The starting design is a 125-residue nanobody (VHH) directed at protein S100-A4 from birds (Neognathae). Every structure and outcome here comes from a prediction model, with nothing measured in an assay.

Target sequence: MACPLEQALAVMVTTFHKYSGKEGDKYKLSKAELKELLNKELPIFGSKQMDEVEFKRLVNDLDHNKDSEVDFKEYACFLACITMGFNEFFKDGPTKQPRKK

Starting nanobody: QVQLQESGGGLVQAGGSLRLSCAASGRTSSIRLVGWFRKAPGKEREFVAAISWGGGTTYYADSVKGRFAFSRDNAKNTVYLQMNSLKPEDTAVYYCVALSQRFGYGLPHGFEYYWGQGTQVTVSS

Structure prediction before any mutation:
């Protein structure tokens, strides 16, 4: 029996491997594989949301070793950053208010 | 940098409807979520609703579910919140908030929040 949080973690891992390994390193996401993953599994970051310039910037942010691929560690960190952004948004709202004029 | 402009607030009788608008300008392509928060006197600010910027996924607080509905005008970089069956407890200043992704900072990288000035909604009995 899978608890919801354990299920979520398992889905994160299996989703990565579903898209990795089609080209280049079998355990990394190529630019094309990442785009497919985002479009199918995380459309808030898909091609309807990001043009090619922004997508290239995202890949550059994630790709620490400059091989135009994203390893599992980088993917997991990206998901964690998204989770932290959502948490701040939904908890009590952002704790910082813009300064008045 | 992102600027948000709310409109559509006002005075309405209980049971009535209002439509709030939030128009975004600036670096709108980096926005990932847009939502509404509200602040009533004597209460803490509370989440009302959110929508993904282009994906159509919506989130609603339980207190407004079934009464409020989001929509988006892609051509105008604007989201709308249709508020139906309004109750006196919906009275508040409503703030539009955008969650925007920052690029070029590596991982982990953050998000930025941008706030509108607020629009008053008053529901009389």
């Amino acid at each position: 029996m899978a608890c919801p949080l354990e299920q979520a973690l398992a889905v994160m891992v299996t989703t990565f491997h579903k898209y990795s390994g089609k080209e280049g390193d079998k355990y990394k996401l190529s630019k094309a594989e990442l785009k497919e993953l985002l479009n199918k599994e995380l459309p808030i970051f898909g091609s309807k949301q990001m043009d090619e310039v922004e997508f290239k910037r995202l890949v550059n942010d994630l790709d620490h070793n400059k091989d135009s691929e994203v390893d599992f560690k980088e993917y997991a960190c990206f998901l964690a950053c998204i989770t932290m952004g959502f948490n701040e948004f939904f908890k009590d709202g952002p704790t910082k208010q813009p300064r008045k004029k | 940098q992102v600027q948000l402009q709310e409109s559509g607030g006002g005075l309405v009788q209980a049971g009535g409807s209002l439509r709030l608008s939030c128009a975004a300008s600036g670096r709108t392509s980096s926005i990932r979520l847009v939502g509404w928060f509200r602040k009533a006197p004597g209460k803490e600010r509370e989440f009302v609703a959110a929508i993904s910027w282009g994906g159509g996924t919506t989130y609603y607080a339980d207190s407004v579910k079934g009464r409020f509905a989001f929509s988006r005008d892609n051509a105008k970089n604007t989201v709308y919140l249709q508020m139906n069956s309004l109750k006196p407890e919906d009275t508040a200043v409503y703030y539009c908030v955008a969650l925007s992704q920052r690029f070029g900072y590596g991982l982990p990288h953050g998000f930025e929040y941008y706030w509108g000035q607020g629009t008053q909604v008053t529901v009389s009995s």

Residues are numbered sequentially along each chain, not by an antibody scheme. The nanobody sits on a largely hydrophobic, helical surface. Its CDR3 lies across the target's Arg57, Leu58, Asp61 and Phe78 and continues along the helix bearing Cys81 to Phe89. CDR1 reaches the target loop at Ile44 and Phe45, while CDR2 and the framework gather around target Phe89, Phe90 and Pro94. This design is the first lead, and each trial is made on, and compared with, the current lead.

## Trial 1: positions 111 and 113

Phe111→Ile + Tyr113→Phe changes two CDR3 aromatics. Phe111 rests on target Phe45, Cys81, Ile82 and Gly85. Tyr113 lies against target Glu88, Phe89 and Pro94 and hydrogen-bonds to the Gly85 backbone.

The pair is predicted to improve binding and becomes the current lead. Ile111 only grazes target Cys81 and Gly85, and Phe113 keeps the packing without the hydrogen bond. Meanwhile, binder Phe103 gains target Phe45 and Met50. Removing bulk may let CDR3 settle differently, though neither mutation can be credited alone.

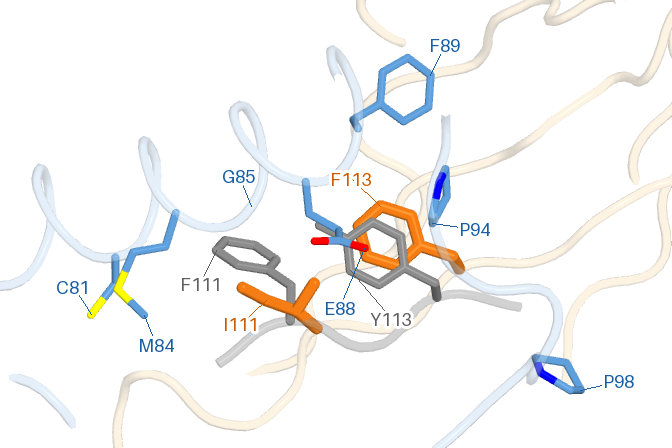
Phe111→Ile + Tyr113→Phe near target Cys81, Gly85, Glu88 and Phe89, with old side chains gray, new ones orange and target residues blue. Dashes in these pictures mark polar contacts in a single prediction; only those that persist from model to model count as bonds in the text.

## Trial 2: positions 33 and 34

Leu33→Tyr + Val34→Leu moves to CDR1, where Leu33 nestles against target Phe86, Phe89 and Phe90, and Val34 just brushes Phe89.

This variant scores below the lead. Tyr33 gains target Ile44 but loses Phe90, Leu34 stays marginal, and the framework lets go of target Asp92. The larger side chains may fit less well beside the target's cluster of rings.

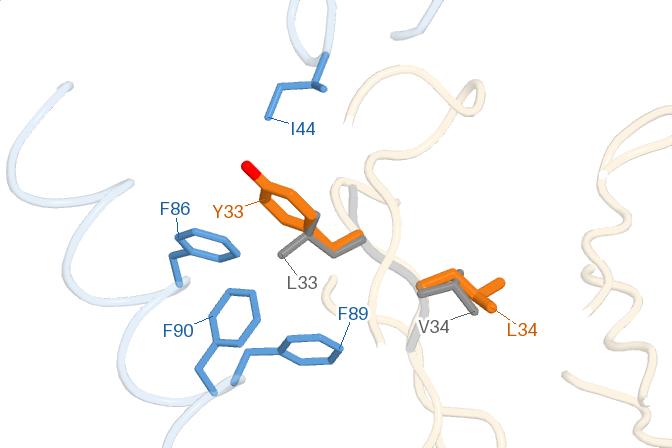
Leu33→Tyr + Val34→Leu with target Ile44, Phe86, Phe89 and Phe90.

## Trial 3: positions 104 and 111

In Gly104→Glu + Ile111→Asn, the glycine's backbone hydrogen-bonds to target Asp61, and the isoleucine lightly touches target Cys81 and Gly85.

A weaker binder is expected. Glu104 keeps the backbone bond, and Asn111 makes only faint contact with target Cys81, Met84 and Gly85. An acid beside the target's aspartate and an amide on a nonpolar patch are both plausible costs.

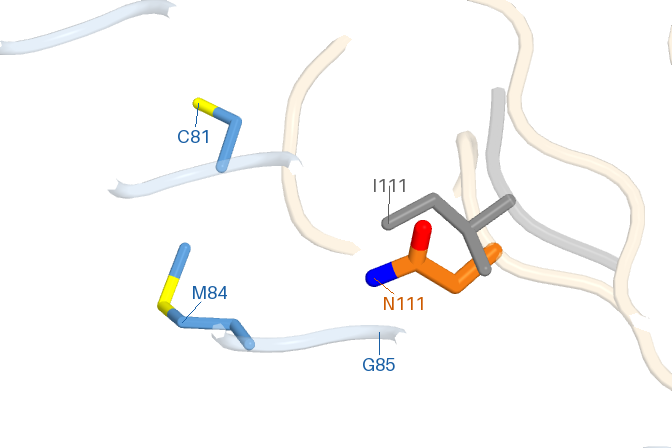
Ile111→Asn with target Cys81, Met84 and Gly85.

## Trial 4: positions 112 and 113

Glu112→Tyr + Phe113→Leu alters a residue with no stable target contact and the ring lying on target Glu88, Phe89 and Pro94.

Predicted binding is essentially unchanged, so the lead stays. Tyr112 finds no partner either, while Leu113 holds target Glu88 and Phe89 without reaching Pro94. Position 113 appears not to need a ring.

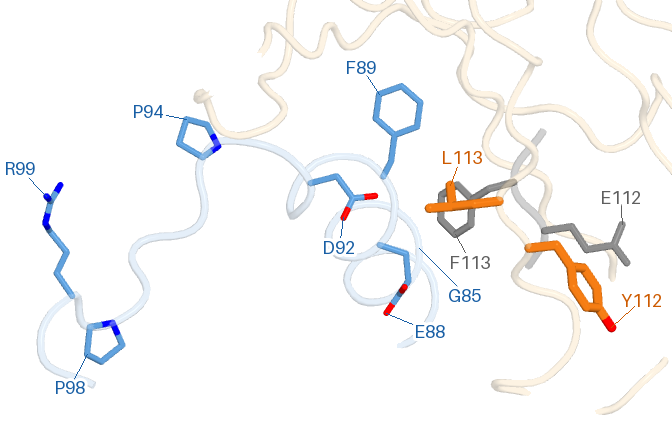
Glu112→Tyr + Phe113→Leu near target Glu88, Phe89 and Pro94.

## Trial 5: positions 34 and 52

Val34→Tyr + Ser52→Tyr enlarges two residues at the edge of contact: Val34 skims target Phe89, and CDR2's Ser52 skims target Ile44.

The mutations are predicted to impair binding. The model cannot place this variant reliably, so there are no new contacts to read. Crowding is possible, since light contact does not guarantee room for a ring.

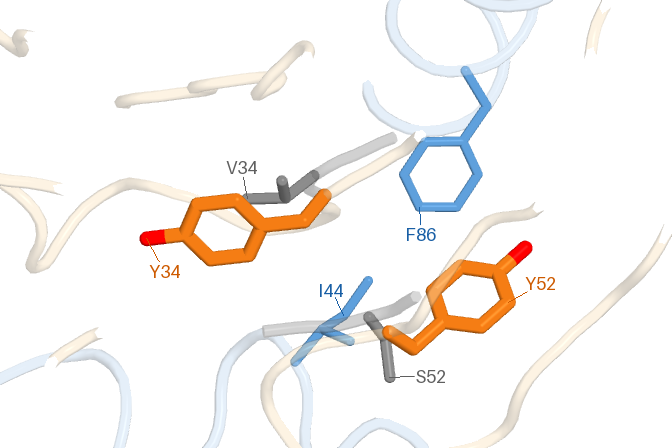
Val34→Tyr + Ser52→Tyr with target Ile44 and Phe86.

## Trial 6: positions 111 and 114

Next comes Ile111→Leu + Tyr114→Leu. Ile111 sits lightly on target Cys81 and Gly85, and Tyr114 has no consistent contact with the target.

The result scores below the lead, and its binding geometry is uncertain. Contacts offer no explanation. Branching at 111 could matter, or Tyr114 could help support CDR3.

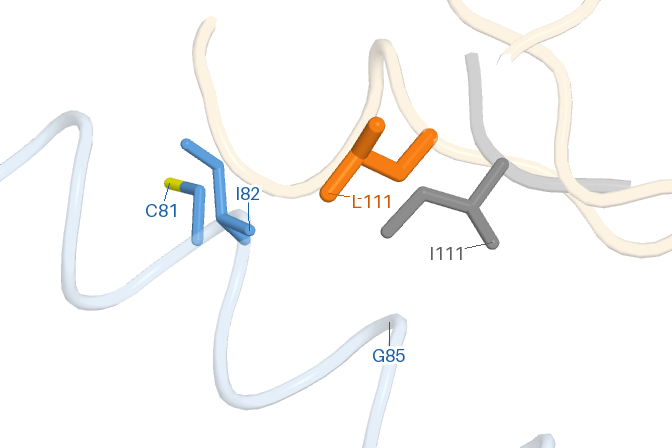
Ile111→Leu with target Cys81, Ile82 and Gly85.

## Trial 7: position 113

Phe113→Ile, on its own, replaces the ring that covers target Glu88, Phe89 and Pro94.

It scores level with the lead and is not kept. Ile113 retains target Glu88 and Phe89, while binder Arg32 trades its hydrogen bond to the target's Ile44 backbone for a salt bridge with target Glu54. Contact with Pro94 from this position seems dispensable.

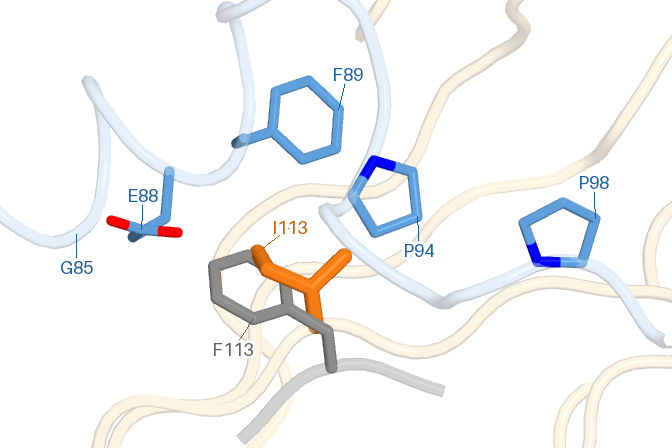
Phe113→Ile near target Glu88, Phe89 and Pro94.

## Trial 8: positions 35 and 103

Gly35→Phe + Phe103→Glu adds one ring and removes another. Gly35 grazes target Phe89. Phe103 sits among target Phe45, Met50, Glu54, Arg57, Leu58 and Phe78, with its backbone hydrogen-bonded to Glu54.

Predicted binding is severely impaired, and no dependable binding mode emerges. A carboxylate probably suits this largely hydrophobic pocket poorly, but a ring at 35 may also lack space.

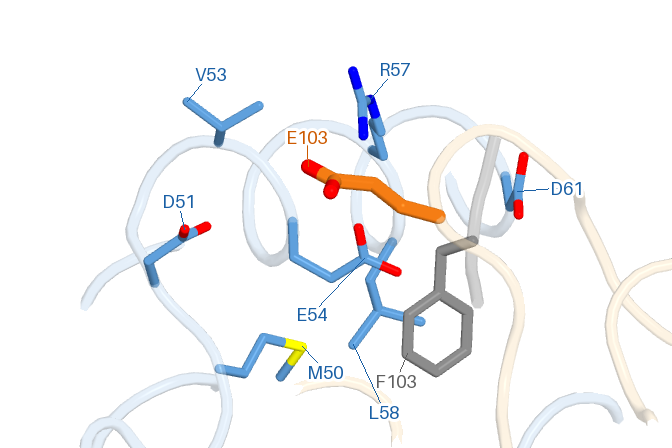
Phe103→Glu, laid onto the earlier design's pose, near target Met50, Glu54, Arg57 and Leu58.

## Trial 9: positions 104 and 109

Gly104→Tyr + His109→Gln changes the glycine bonded to target Asp61 and a histidine that makes no lasting target contact.

This variant scores far below the lead, and the model is unsure where it sits. Glycine permits backbone angles that other residues resist, so a bulky replacement could distort the loop, although a role for His109 cannot be excluded.

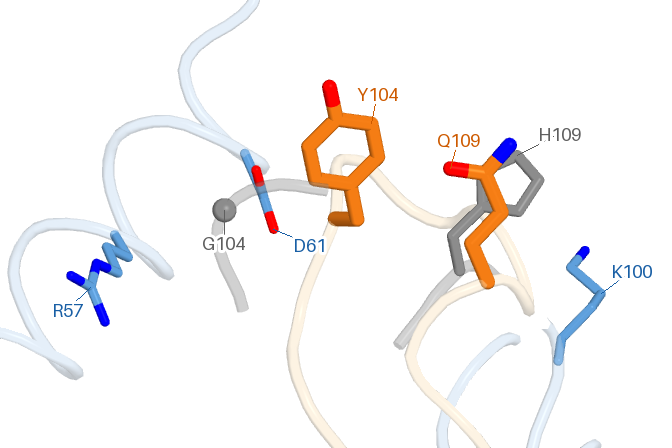
Gly104→Tyr + His109→Gln, laid onto the earlier design's pose, with target Arg57, Asp61 and Lys100.

## Trial 10: position 113

Phe113→Val puts a small branched side chain where the ring meets target Glu88, Phe89 and Pro94.

The prediction shows no clear change, and the lead stands. Of those partners, Val113 keeps only Glu88, while binder Arg32 again pairs with target Glu54. This position evidently accepts hydrophobic residues of quite different sizes.

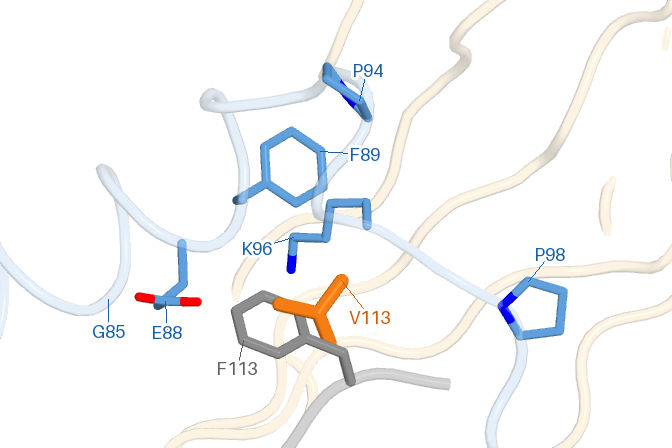
Phe113→Val near target Glu88, Phe89 and Pro94.

## Trial 11: position 59

Tyr59→Trp enlarges a CDR2 aromatic that leans on target Phe90.

The variant is expected to be a stronger binder and takes over as the current lead. Trp59 keeps target Phe90 and also reaches Phe86. The gain belongs to this lone mutation, probably because the broader indole covers more of the target's aromatic surface.

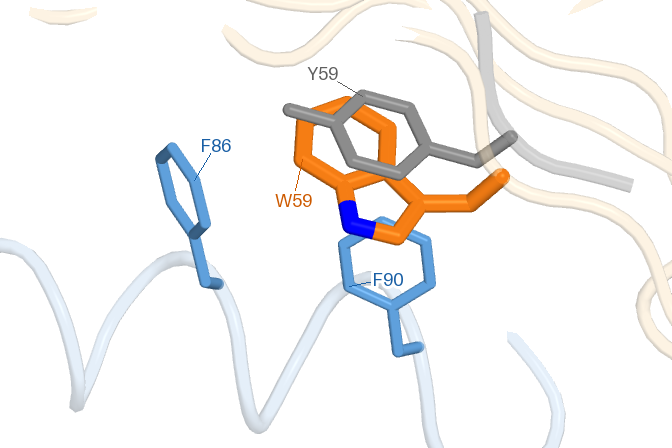
Tyr59→Trp with target Phe86 and Phe90.

## Trial 12: positions 33 and 103

Leu33→Arg + Phe103→Leu involves two well-connected residues. Leu33 touches target Phe86, Phe89 and Phe90, and Phe103 occupies the pocket around target Phe45, Met50, Leu58 and Phe78.

A much weaker binder is predicted, with no trustworthy placement on the target. Arginine would bring charge into a nonpolar cluster, and leucine may underfill the pocket. Either could account for the drop.

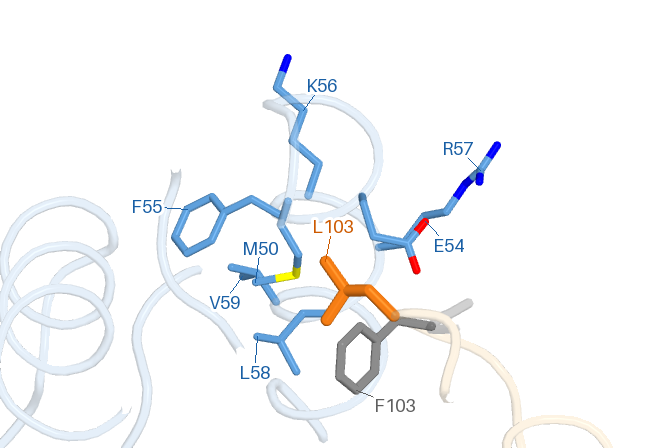
Phe103→Leu, laid onto the earlier design's pose, near target Met50, Glu54, Arg57 and Leu58.

## Trial 13: positions 102 and 105

Arg102→Ala + Tyr105→Ser trims two CDR3 side chains. Arg102 lies close to the like-charged target Arg57, and Tyr105 brushes target Asp61.

The pair is predicted to impair binding. Neither new residue holds a contact, and binder Phe103 loses target Met50. Any relief from charge repulsion seems outweighed, perhaps because the original side chains help shape the loop.

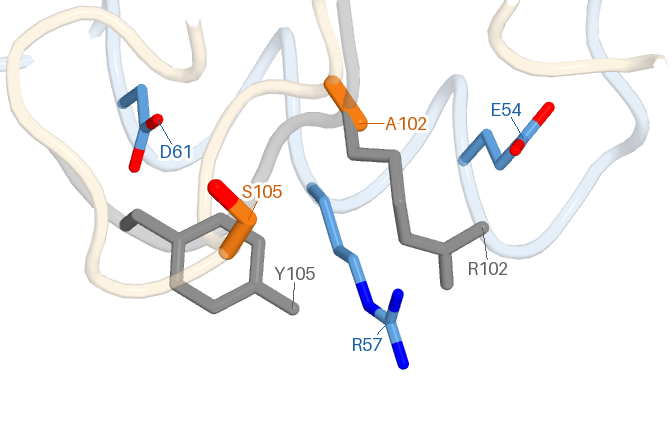
Arg102→Ala + Tyr105→Ser with target Glu54, Arg57 and Asp61.

## Trial 14: positions 33 and 54

Leu33→Ile + Gly54→Ala reshapes the leucine on target Phe86, Phe89 and Phe90 and adds a methyl to a CDR2 glycine that grazes target Gln49.

The variant scores about the same as the lead and is set aside. Ala54 meets target Pro43, Ile44 and Gln49, but Ile33 loses Phe90 and binder Trp59 loses Phe86. Gains and losses may cancel.

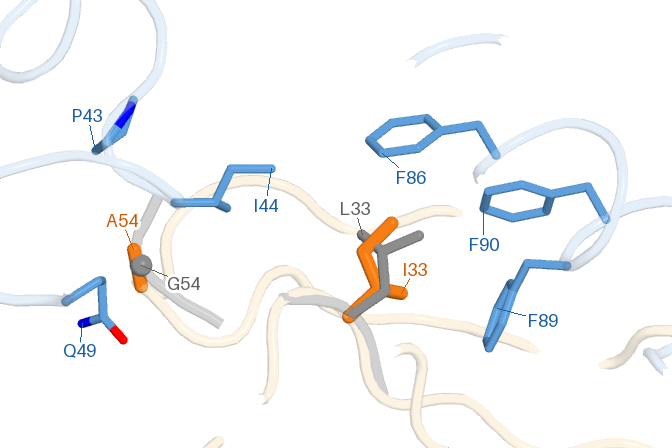
Leu33→Ile + Gly54→Ala with target Pro43, Ile44, Gln49, Phe86, Phe89 and Phe90.

## Trial 15: position 32

Arg32→Tyr replaces a CDR1 residue that lies against target Phe45 and hydrogen-bonds to the backbone of target Ile44 and Gln49.

This single mutation scores far below the lead. Tyr32 contacts target Ile44, Phe45 and Ile82, but the hydrogen bonds disappear. Binder Gln101 and Phe103 both lose target Phe45, and Phe103 loses Met50 too. Arginine probably secures this target loop in a way the ring cannot.

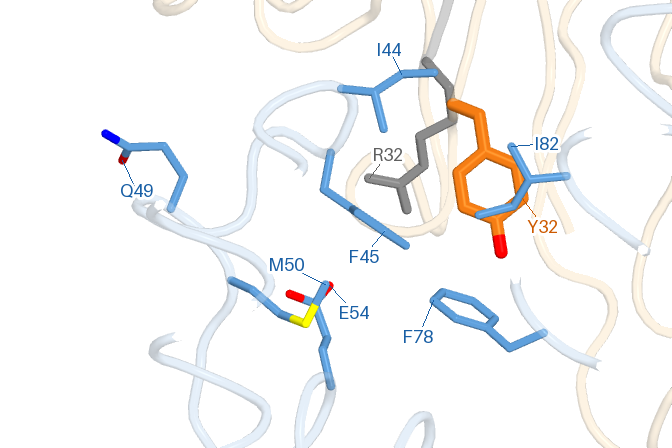
Arg32→Tyr near target Ile44, Phe45, Gln49 and Ile82.

## Trial 16: position 99

Leu99→Phe introduces a ring where CDR3 rests on target Gly85 and Phe89.

Predicted binding holds steady, and the lead is retained. Phe99 keeps both partners and adds target Phe86. There seems to be room for an aromatic here, though added contact does not automatically bring a gain.

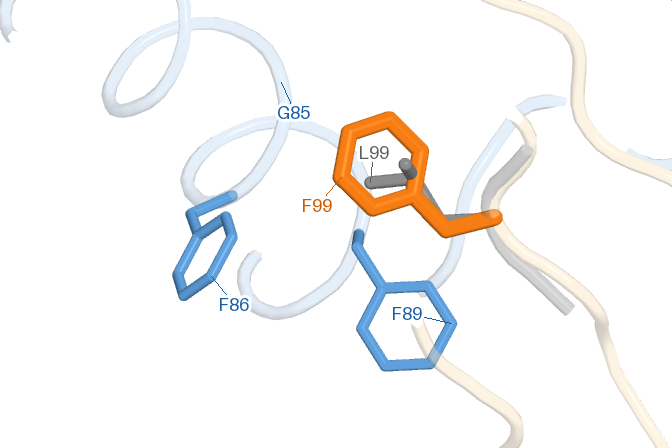
Leu99→Phe with target Gly85, Phe86 and Phe89.

## Trial 17: positions 59 and 104

Trp59→Ile + Gly104→Asp changes the indole spanning target Phe86 and Phe90 and the glycine whose backbone bonds to target Asp61.

The variant is expected to be a far weaker binder. Ile59 reaches only target Phe90, and Asp104 loses the hydrogen bond, merely skimming target Arg57. Reduced aromatic coverage and a disturbed CDR3 may both contribute.

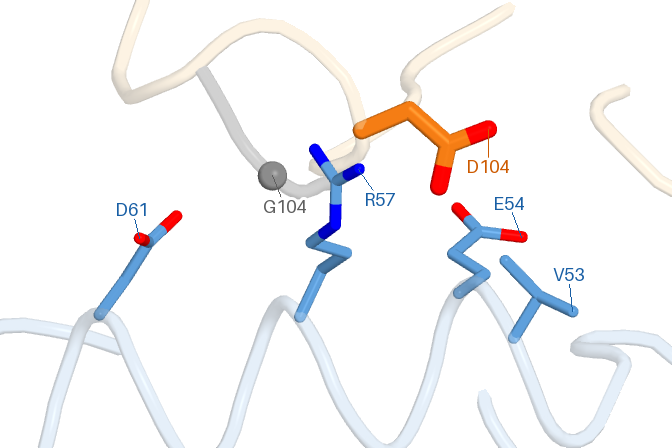
Gly104→Asp near target Glu54, Arg57 and Asp61.

## Trial 18: positions 99 and 113

Leu99→Tyr + Phe113→Ile alters the leucine on target Gly85 and Phe89 and the phenylalanine on target Glu88, Phe89 and Pro94.

Together they score above the lead and are carried forward. Tyr99 adds target Phe86, Ile113 keeps Glu88 and Phe89, and binder Phe103 gains target Ile82. Ile113 was neutral on an earlier lead, which points to Tyr99 or the combination, but Tyr99 is never tested alone. Since Phe99 had the same partners without a gain, its contacts do not fully explain the result.

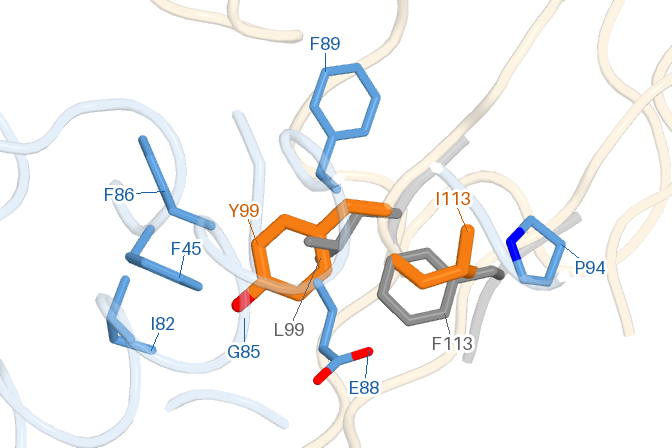
Leu99→Tyr + Phe113→Ile near target Gly85, Phe86, Glu88, Phe89 and Pro94.

## What the target favors

The best design overall comes from trial 18 and differs from the start by Tyr59→Trp + Leu99→Tyr + Phe111→Ile + Tyr113→Ile. It is predicted to bind far better than the starting nanobody, with moderate confidence in the modelled interface.

Final nanobody: QVQLQESGGGLVQAGGSLRLSCAASGRTSSIRLVGWFRKAPGKEREFVAAISWGGGTTWYADSVKGRFAFSRDNAKNTVYLQMNSLKPEDTAVYYCVAYSQRFGYGLPHGIEIYWGQGTQVTVSS

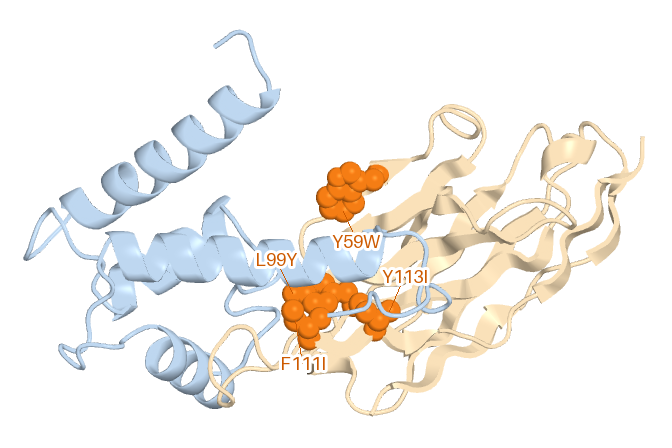
The final complex, with the target pale blue, the binder pale orange and the side chains that differ from the start as orange spheres.

The predictions favor hydrophobic coverage of two target regions. Around target Phe86, Phe89 and Phe90, they favor tryptophan at binder position 59, an aliphatic residue at 33, and tyrosine at 99 in combination with Ile113. In the pocket around target Phe45, Met50, Leu58, Phe78 and Ile82, they favor keeping the binder's Phe103. Along the intervening helix, isoleucine suits binder position 111, while 113 tolerates several hydrophobic side chains.

Polar anchors complete the predicted interface: binder Arg32 bonds to the backbone of the target's Ile44 loop, and Gly104 offers its backbone to target Asp61. The predictions argue against trading Arg32 for tyrosine. With less certainty, because these mutations came in pairs, they also disfavor replacing Phe103 or Gly104, putting charge at 33, adding rings at 34, 35 or 52, and trimming Arg102 and Tyr105.